The target is a Bacillota protein annotated as tagatose-bisphosphate aldolase, possibly one domain of it. Its site spans a strand surface around L46, R60 and D62, a loop carrying D35, P36 and D37, and a loop and helix from L140 to Q147.

Target sequence: MKRENDGERTMWKWFRKKRITDGEIELILSGTSKDPDPEGWGNTFLYDILELKTGKIIGRCDLRLGNTKTLYIGGNIGYTVYVPYRGKHTAAKACKLLFDVARGFGVKQLIITCNPDNLASYRTCELAGCTLKEIVPVPLDHELYLQGDRYKAIFIKNLVESTD

Starting binder: MKVPYKSPFDPERIKKYIKRLVREIKEEKEKSKKTGDKEFLEIIKKHLVRALIRYNKVTGGKIDPSKYKKLLE

Predicted complex (target, then binder):
Amino acid sequence: MKRENDGERTMWKWFRKKRITDGEIELILSGTSKDPDPEGWGNTFLYDILELKTGKIIGRCDLRLGNTKTLYIGGNIGYTVYVPYRGKHTAAKACKLLFDVARGFGVKQLIITCNPDNLASYRTCELAGCTLKEIVPVPLDHELYLQGDRYKAIFIKNLVESTD
Amino acid sequence: MKVPYKSPFDPERIKKYIKRLVREIKEEKEKSKKTGDKEFLEIIKKHLVRALIRYNKVTGGKIDPSKYKKLLE
């Protein structure tokens, strides 16, 4: 038997303050944005990547929810790990944590993309457990084409639990 | 020195994108006069409108879209 006040407070804190961590890094929500263009970048959650052992912010990442043509090429996840902290698979760990966040929203599949010649990001996608679907030209009517990108490797992460 | 992260909602990134789109619209207007083909021009114009709206969303309305009215004609 529990007091209603304690149960409500615990459930409220769980929804509002669930820690996003694997014991080595933690994702700290730093902002949210929603693209008013329904074909744009969707609902975006922005995170600082905290290294727990040192207390330092070592990078940033974001989760972009939606299924638009913009997101197929741009991806549902963005990240950077600051140069002094690279080489520890941090981006892949951050991606795996973002997969858990997306599962909490009921998302069944995420897309992560990189330029095909960006070997570090390509490896990050493999380490995060994504499967390469295709390499495609960036469409002329895509924001990233207008910013200079020409090709994307499209990686898929299936979030639905399987027996595999 | 660290490399700043720039999401699609970073105001500095959107502002640089707007500046690039303005230049490309001006160049494409000249090309379309020679070719008669306005397809790419209209694509760039649409992206400028989208970028202006996104910029104002993230900045609370710091850019006046009417300043681009003649360019978008």
């Amino acid at each position: 038997m529990k007091r209603e006040n304690d149960g409500e407070r615990t459930m409220w804190k769980w929804f509002r303050k669930k820690r996003i961590t694997d014991g080595e890094i933690e994702l700290i929500l730093s902002g949210t944005s929603k693209d008013p263009d329904p074909e744009g970048w969707g609902n975006t959650f922005l995170y600082d990547i905290l290294e727990l052992k040192t207390g330092k912010i070592i990078g940033r990442c974001d989760l972009r929810l939606g299924n638009t043509k913009t997101l197929y090429i741009g991806g549902n996840i963005g990240y950077t790990v600051y140069v002094p902290y690279r080489g520890k698979h941090t981006a892949a760990k951050a991606c795996k944590l973002l997969f858990d966040v997306a599962r909490g929203f009921g998302v069944k599949q995420l897309i992560i993309t990189c330029n095909p010649d960006n070997l570090a990001s390509y490896r990050t996608c493999e380490l995060a457990g994504c499967t390469l679907k295709e390499i495609v030209p960036v469409p002329l009517d895509h924001e990233l084409y207008l910013q200079g990108d020409r090709y994307k490797a499209i990686f898929i992460k299936n979030l639905v639990e399987s027996t595999d | 020195m660290k490399v700043p992260y720039k999401s699609p909602f970073d105001p500095e990134r959107i502002k640089k994108y707007i500046k690039r789109l303005v230049r490309e619209i001006k160049e494409e207007k000249e090309k379309s006069k020679k070719t008669g083909d306005k397809e790419f021009l209209e694509i760039i114009k649409k992206h400028l409108v989208r970028a202006l709206i996104r910029y104002n969303k993230v900045t609370g309305g710091k850019i006046d879209p009417s300043k681009y009215k003649k360019l978008l004609e």

The 73-residue binder meets the site with an N-terminal loop and two helices. All structures and binding outcomes here are predictions, not measurements. Each variant is built on and compared with the working design, the best so far. Changes always refer to binder residues.

## Positions 8 and 54

What do P8→I and R54→K do? P8, in the loop, rests against target W41 and R64, while R54, in the second helix, forms salt bridges with target D35 and E143.

The variant is predicted to bind far worse and is dropped. It has no reliable placement on the target. Losing proline's rigidity or arginine's broad charged tip could be responsible.

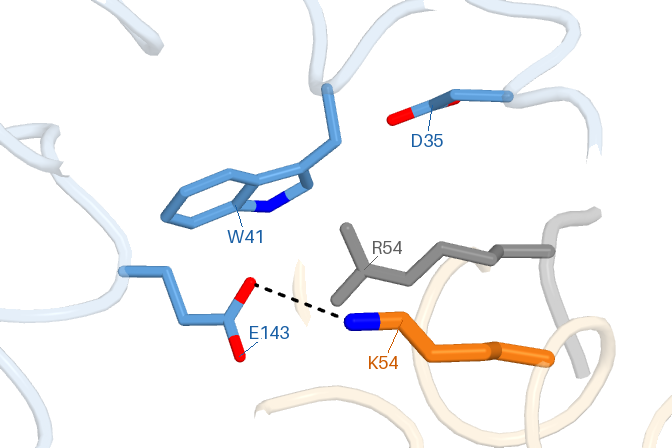
R54→K near target D35, W41 and E143, with the old side chain gray, the new one orange and target residues blue. Throughout, dashed lines are the polar contacts of just the one model drawn; the text goes by what most predictions agree on, which may be fewer bonds.

## Positions 20 and 50

How about R20→K with R50→F? In the first helix, R20 touches target L146 and Q147 and hydrogen-bonds to the L146 backbone. In the second, R50 pairs with target D37.

Predicted binding improves, and this becomes the working design. K20 keeps both neighbors without the hydrogen bond, and F50 lies across target P36, D37 and P38. A ring may suit this proline-rich loop, though either change could explain the gain.

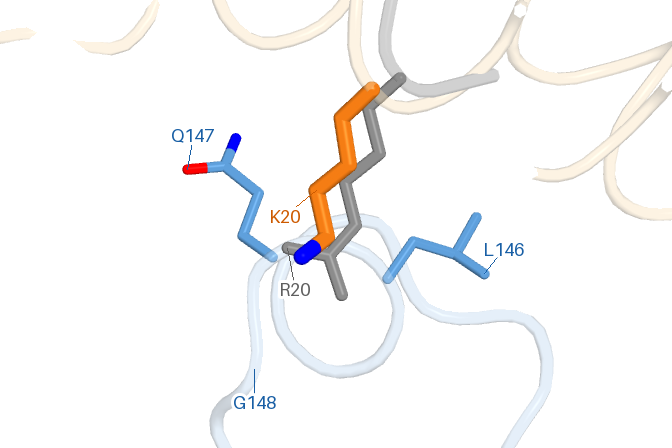
R20→K beside target L146, Q147 and G148.

## Positions 5 and 9

What follows from Y5→F and F9→M in the loop? Y5 lies on the target's strands around R60 and T80 and hydrogen-bonds to D62. F9 touches target S33, K34, D35, W41 and T44.

This variant is predicted to bind better, so both changes carry forward. F5 contacts target L46, R60, C61 and D62, while M9 keeps S33, D35 and T44. Binder S7 now hydrogen-bonds to D62, perhaps making up for the lost hydroxyl.

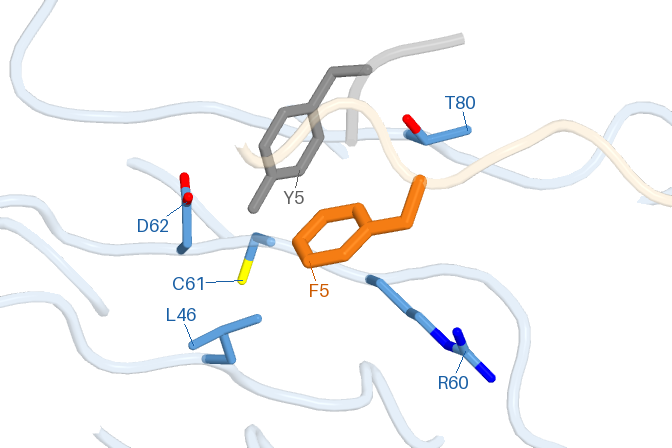
Y5→F near target L46, R60, C61, D62 and T80, with the old binder overlaid on the new pose.

## Positions 17 and 24

What happens with Y17→I and E24→S in the first helix? Y17 leans on target E143 and Q147, and E24 only grazes target L146.

Modelled binding is far worse, and neither change stays. No dependable pose emerges. Since E24 made so little contact, the lost ring is the likelier cause.

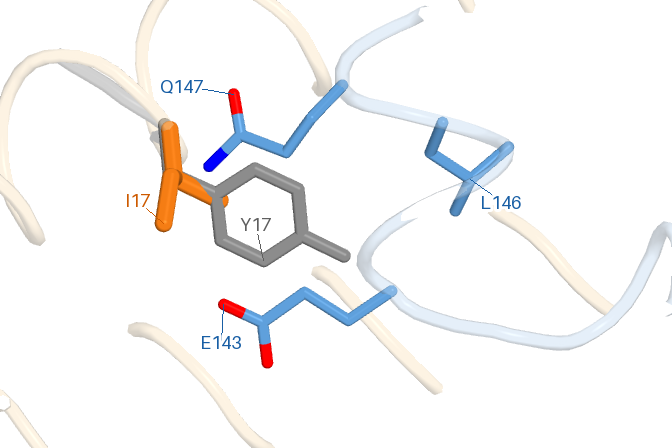
Y17→I overlaid on the earlier pose, near target E143, L146 and Q147.

## Positions 47 and 50

What do H47→F and F50→N bring? H47, in the second helix, hydrogen-bonds to the backbone of target D141 and touches H142, E143 and L146. F50 rests on target D37.

The pair is predicted to bind far worse and is set aside. F47 stays in the same area but cannot make the hydrogen bond. N50 gains one to D37, which apparently does not offset the losses.

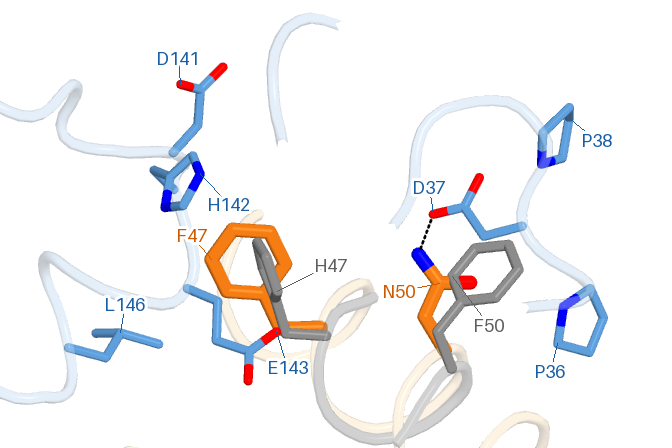
H47→F and F50→N with target P36 to P38, D141 to E143, and L146.

## Positions 40 and 47

And F40→V with H47→R? F40, in the second helix, covers target L140 and L146, while H47 bonds to the backbone of target D141.

Predicted binding is far worse, so the working design stands. V40 has no lasting target contact, and R47 trades histidine's contacts for a salt bridge with D141. The added charge pair seems poor compensation for lost hydrophobic cover and close fit.

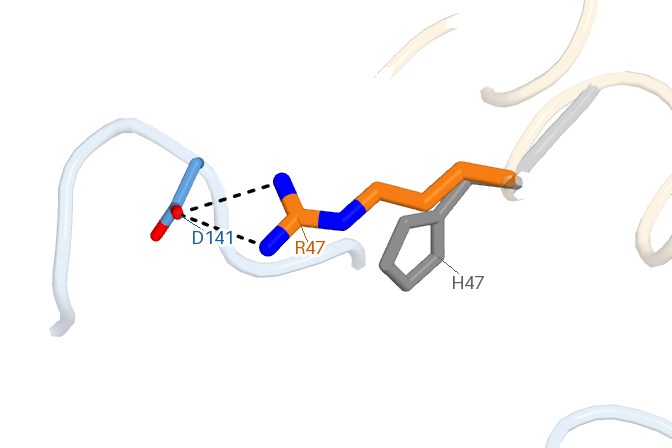
H47→R beside target D141, with the old binder overlaid on the new pose.

## Positions 2 and 5

How does the loop take K2→E and F5→G? K2 sits near the like charge of target R60, and F5 lies against target L46 and R60 to D62.

This variant is expected to bind far worse and is discarded. The binder shifts, leaving E2 and G5 just brushing target V83 and T80, respectively. Losing the ring probably outweighs any relief of repulsion.

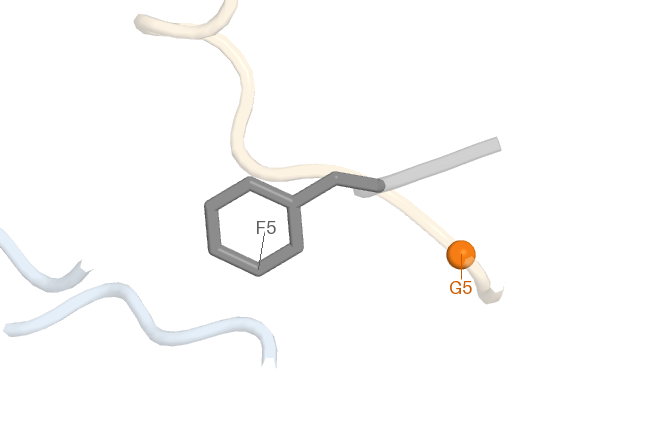
F5→G, with the old binder overlaid on the new pose and no target residue close enough to draw.

## Positions 8 and 17

What comes of P8→Q and Y17→N? P8 touches target W41 and R64, and Y17 touches target E143 and Q147.

Far worse binding is predicted, and both are dropped. The binder's placement becomes uncertain. Polar amides may be poor substitutes for these rings, but their separate effects are unknown.

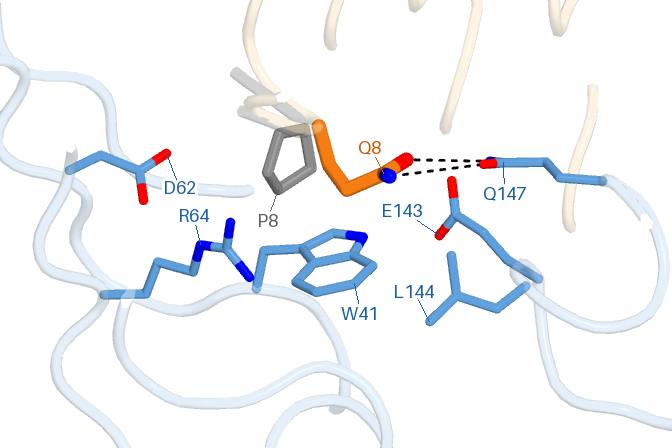
P8→Q, with target residues including W41, D62 and R64.

## Positions 9 and 20

What about M9→L and K20→A? M9 contacts target S33, D35 and T44, and K20 contacts target Q147.

Predicted binding is about the same, and the working design keeps M9 and K20. L9 meets target T32, S33 and T44, while A20 touches L146. Both positions appear tolerant, unless opposing effects cancel.

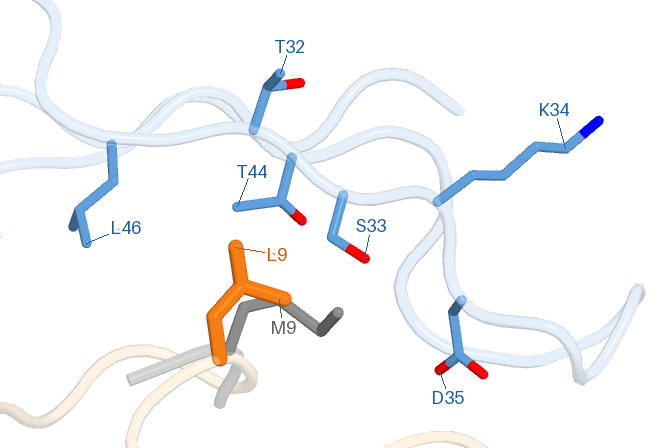
M9→L among target T32 to D35, T44 and L46.

## Positions 7 and 54

What is the effect of S7→R with R54→K? S7 hydrogen-bonds to target D62, while R54 pairs with target E143 and touches P36.

The variant is predicted to bind far worse and is not kept. It finds no trustworthy pose. Arginine may crowd serine's space, or lysine may lack the geometry needed at 54 despite keeping the charge.

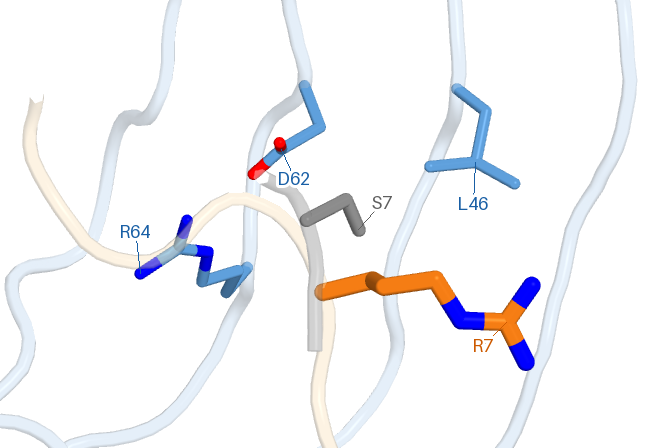
S7→R near target L46, D62 and R64.

## Positions 5 and 13

Where do F5→E and R13→N lead? F5 lies on the strands around target L46, and R13, in the first helix, forms a salt bridge with target E143.

Modelled binding is worse, so neither is adopted. E5 only skims target Y79 and T80, and N13 makes no stable contact. Losing either the ring or the salt bridge could explain it.

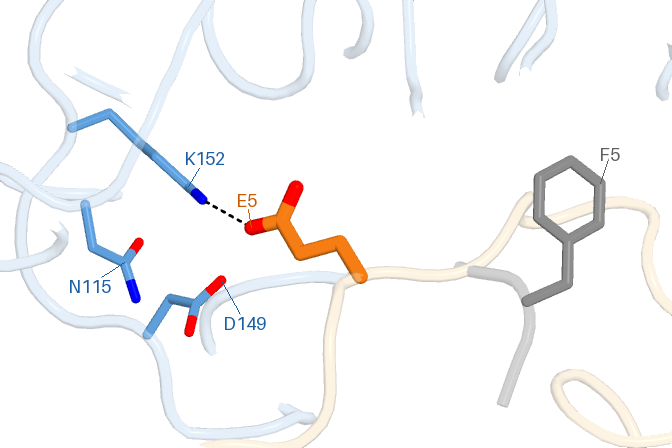
F5→E, with the old binder overlaid on the new pose and target N115, D149 and K152 drawn.

## Positions 5 and 40

What results from F5→M and F40→M? F5 contacts target L46 and R60 to D62, and F40 spans target L140 and L146.

The prediction is far worse binding, and both phenylalanines stay. The pose moves, M5 hardly reaches target T80, and M40 retains only L140. A flexible hydrophobic chain seems unable to replace a flat ring at one or both positions.

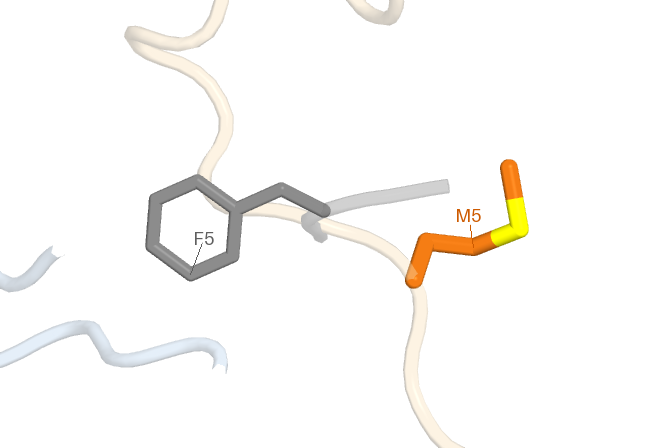
F5→M, with the old binder overlaid on the new pose and no target residue near enough to show.

## Positions 54 and 57

How do R54→L and K57→Y fare in the second helix? R54 contacts target P36 and E143, and K57 lies against target K34.

They are predicted to bind far worse and go no further. No convincing complex forms in the model. Leucine cannot make a salt bridge, a plausible cause, though tyrosine's bulk may also matter.

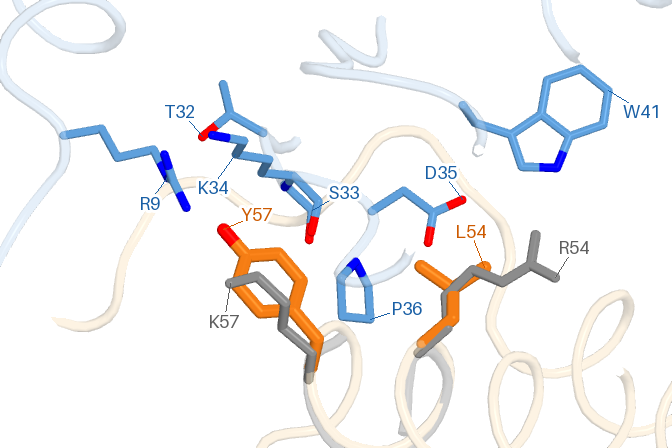
R54→L and K57→Y overlaid on the earlier pose, near target K34, D35, P36 and W41.

## Positions 3 and 24

What do V3→E and E24→M do? V3, in the loop, lightly brushes target T80 and Y82, and E24 is just within reach of target L146.

Better binding is predicted, and the variant becomes the working design. E3 forms a salt bridge with target R86, and M24 settles against L146. Binder K20 and K57 also gain hydrogen bonds to the target backbone. Each change matches its neighbor's chemistry, so both may contribute.

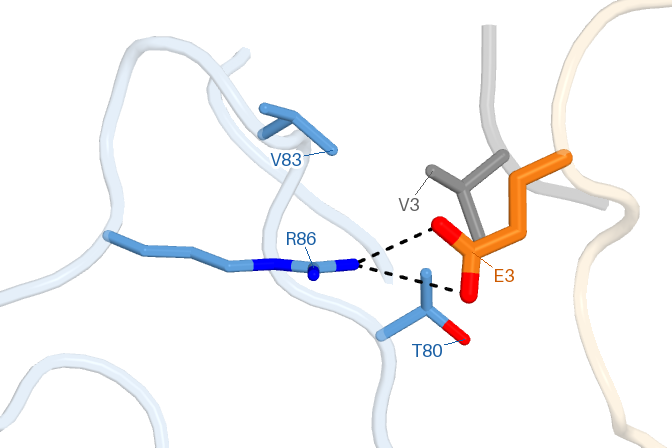
V3→E near target T80, V83 and R86.

## Positions 50 and 54

What happens with F50→L and R54→I? F50 rests on target D37, while R54 bridges target D35 and E143 and touches P36.

Predicted binding becomes far worse, and the changes are dropped. The pose is unreliable. Isoleucine would leave two acidic groups without this partner, although the lost ring at 50 could add to the effect.

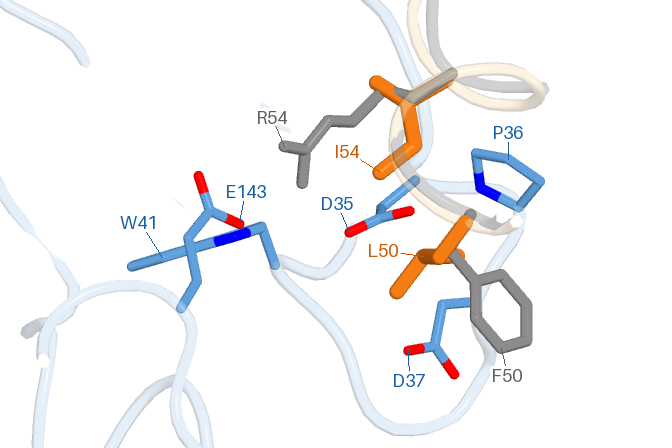
R54→I and F50→L overlaid on the earlier pose, near target D35, P36, D37 and E143.

## Positions 7 and 54 again

And S7→V with R54→Q? S7 hydrogen-bonds to target D62, and R54 pairs with target D35 and E143.

This variant is predicted to bind far worse and is set aside. Its position on the target is unresolved. Valine lacks the hydroxyl and glutamine the charge, and either loss could matter.

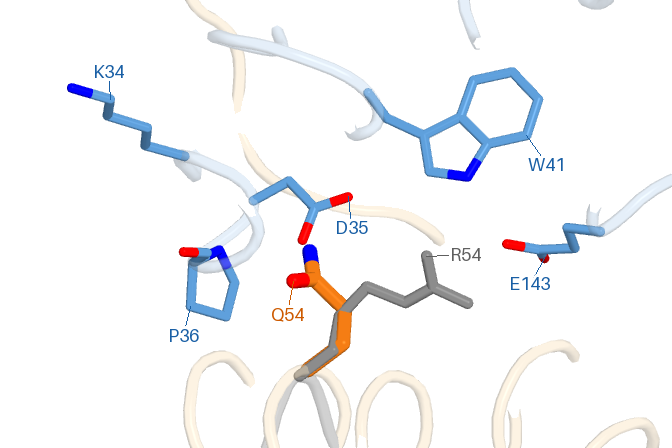
R54→Q overlaid on the earlier pose, near target D35, P36 and E143.

## Positions 8 and 20

What follows from P8→L and K20→M? P8 sits against target W41 and R64, and K20 hydrogen-bonds to the backbone of target Q147.

Modelled binding is far worse, leaving the working design unchanged. No credible pose is found. Position 20 accepted alanine earlier, which points toward the loss of proline, perhaps because it shapes the loop.

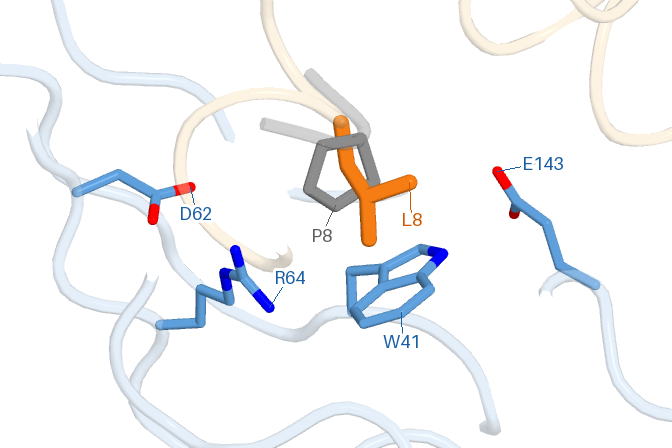
P8→L overlaid on the earlier pose, near target W41, D62, R64 and E143.

## What the target wants

The best design carries V3→E, Y5→F, F9→M, R20→K, E24→M and R50→F. It is predicted to bind far better than the start, with a confidently modelled interface.

Final binder: MKEPFKSPMDPERIKKYIKKLVRMIKEEKEKSKKTGDKEFLEIIKKHLVFALIRYNKVTGGKIDPSKYKKLLE

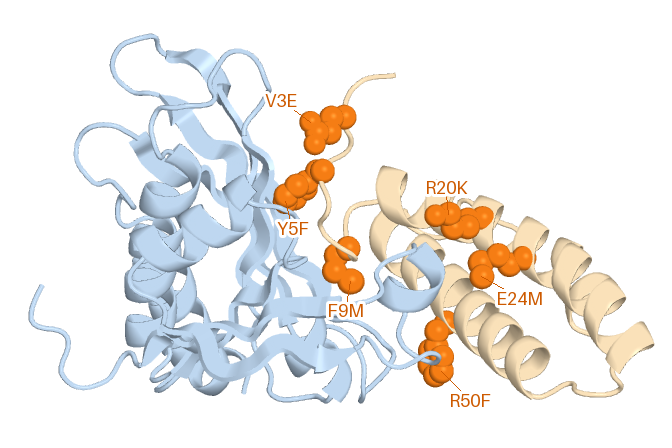
The final complex, with the target pale blue, the binder pale orange and side chains that differ from the start as orange spheres.

Changes came in pairs, so each position's role is an inference. In the binder's loop, the predictions favor an acid at 3 facing target R86, phenylalanine at 5 on the strands, serine at 7 for target D62, and proline at 8 against target W41 and R64.

In the helices, they favor hydrophobic cover of target L146 by L21, M24 and F40, with Y17 against target E143 and Q147 and H47 bonding to the backbone of target D141. Along the target's D35 to D37 loop, they favor phenylalanine at 50 and arginine at 54, which also reaches target E143. Positions 9 and 20 appear more forgiving.

The predictions argue against replacing the rings at 5, 8, 17 and 40 or giving up the hydrogen bonds at 7 and 47. They also warn against changing R54: every variant that did so, even to lysine, lost a reliable pose.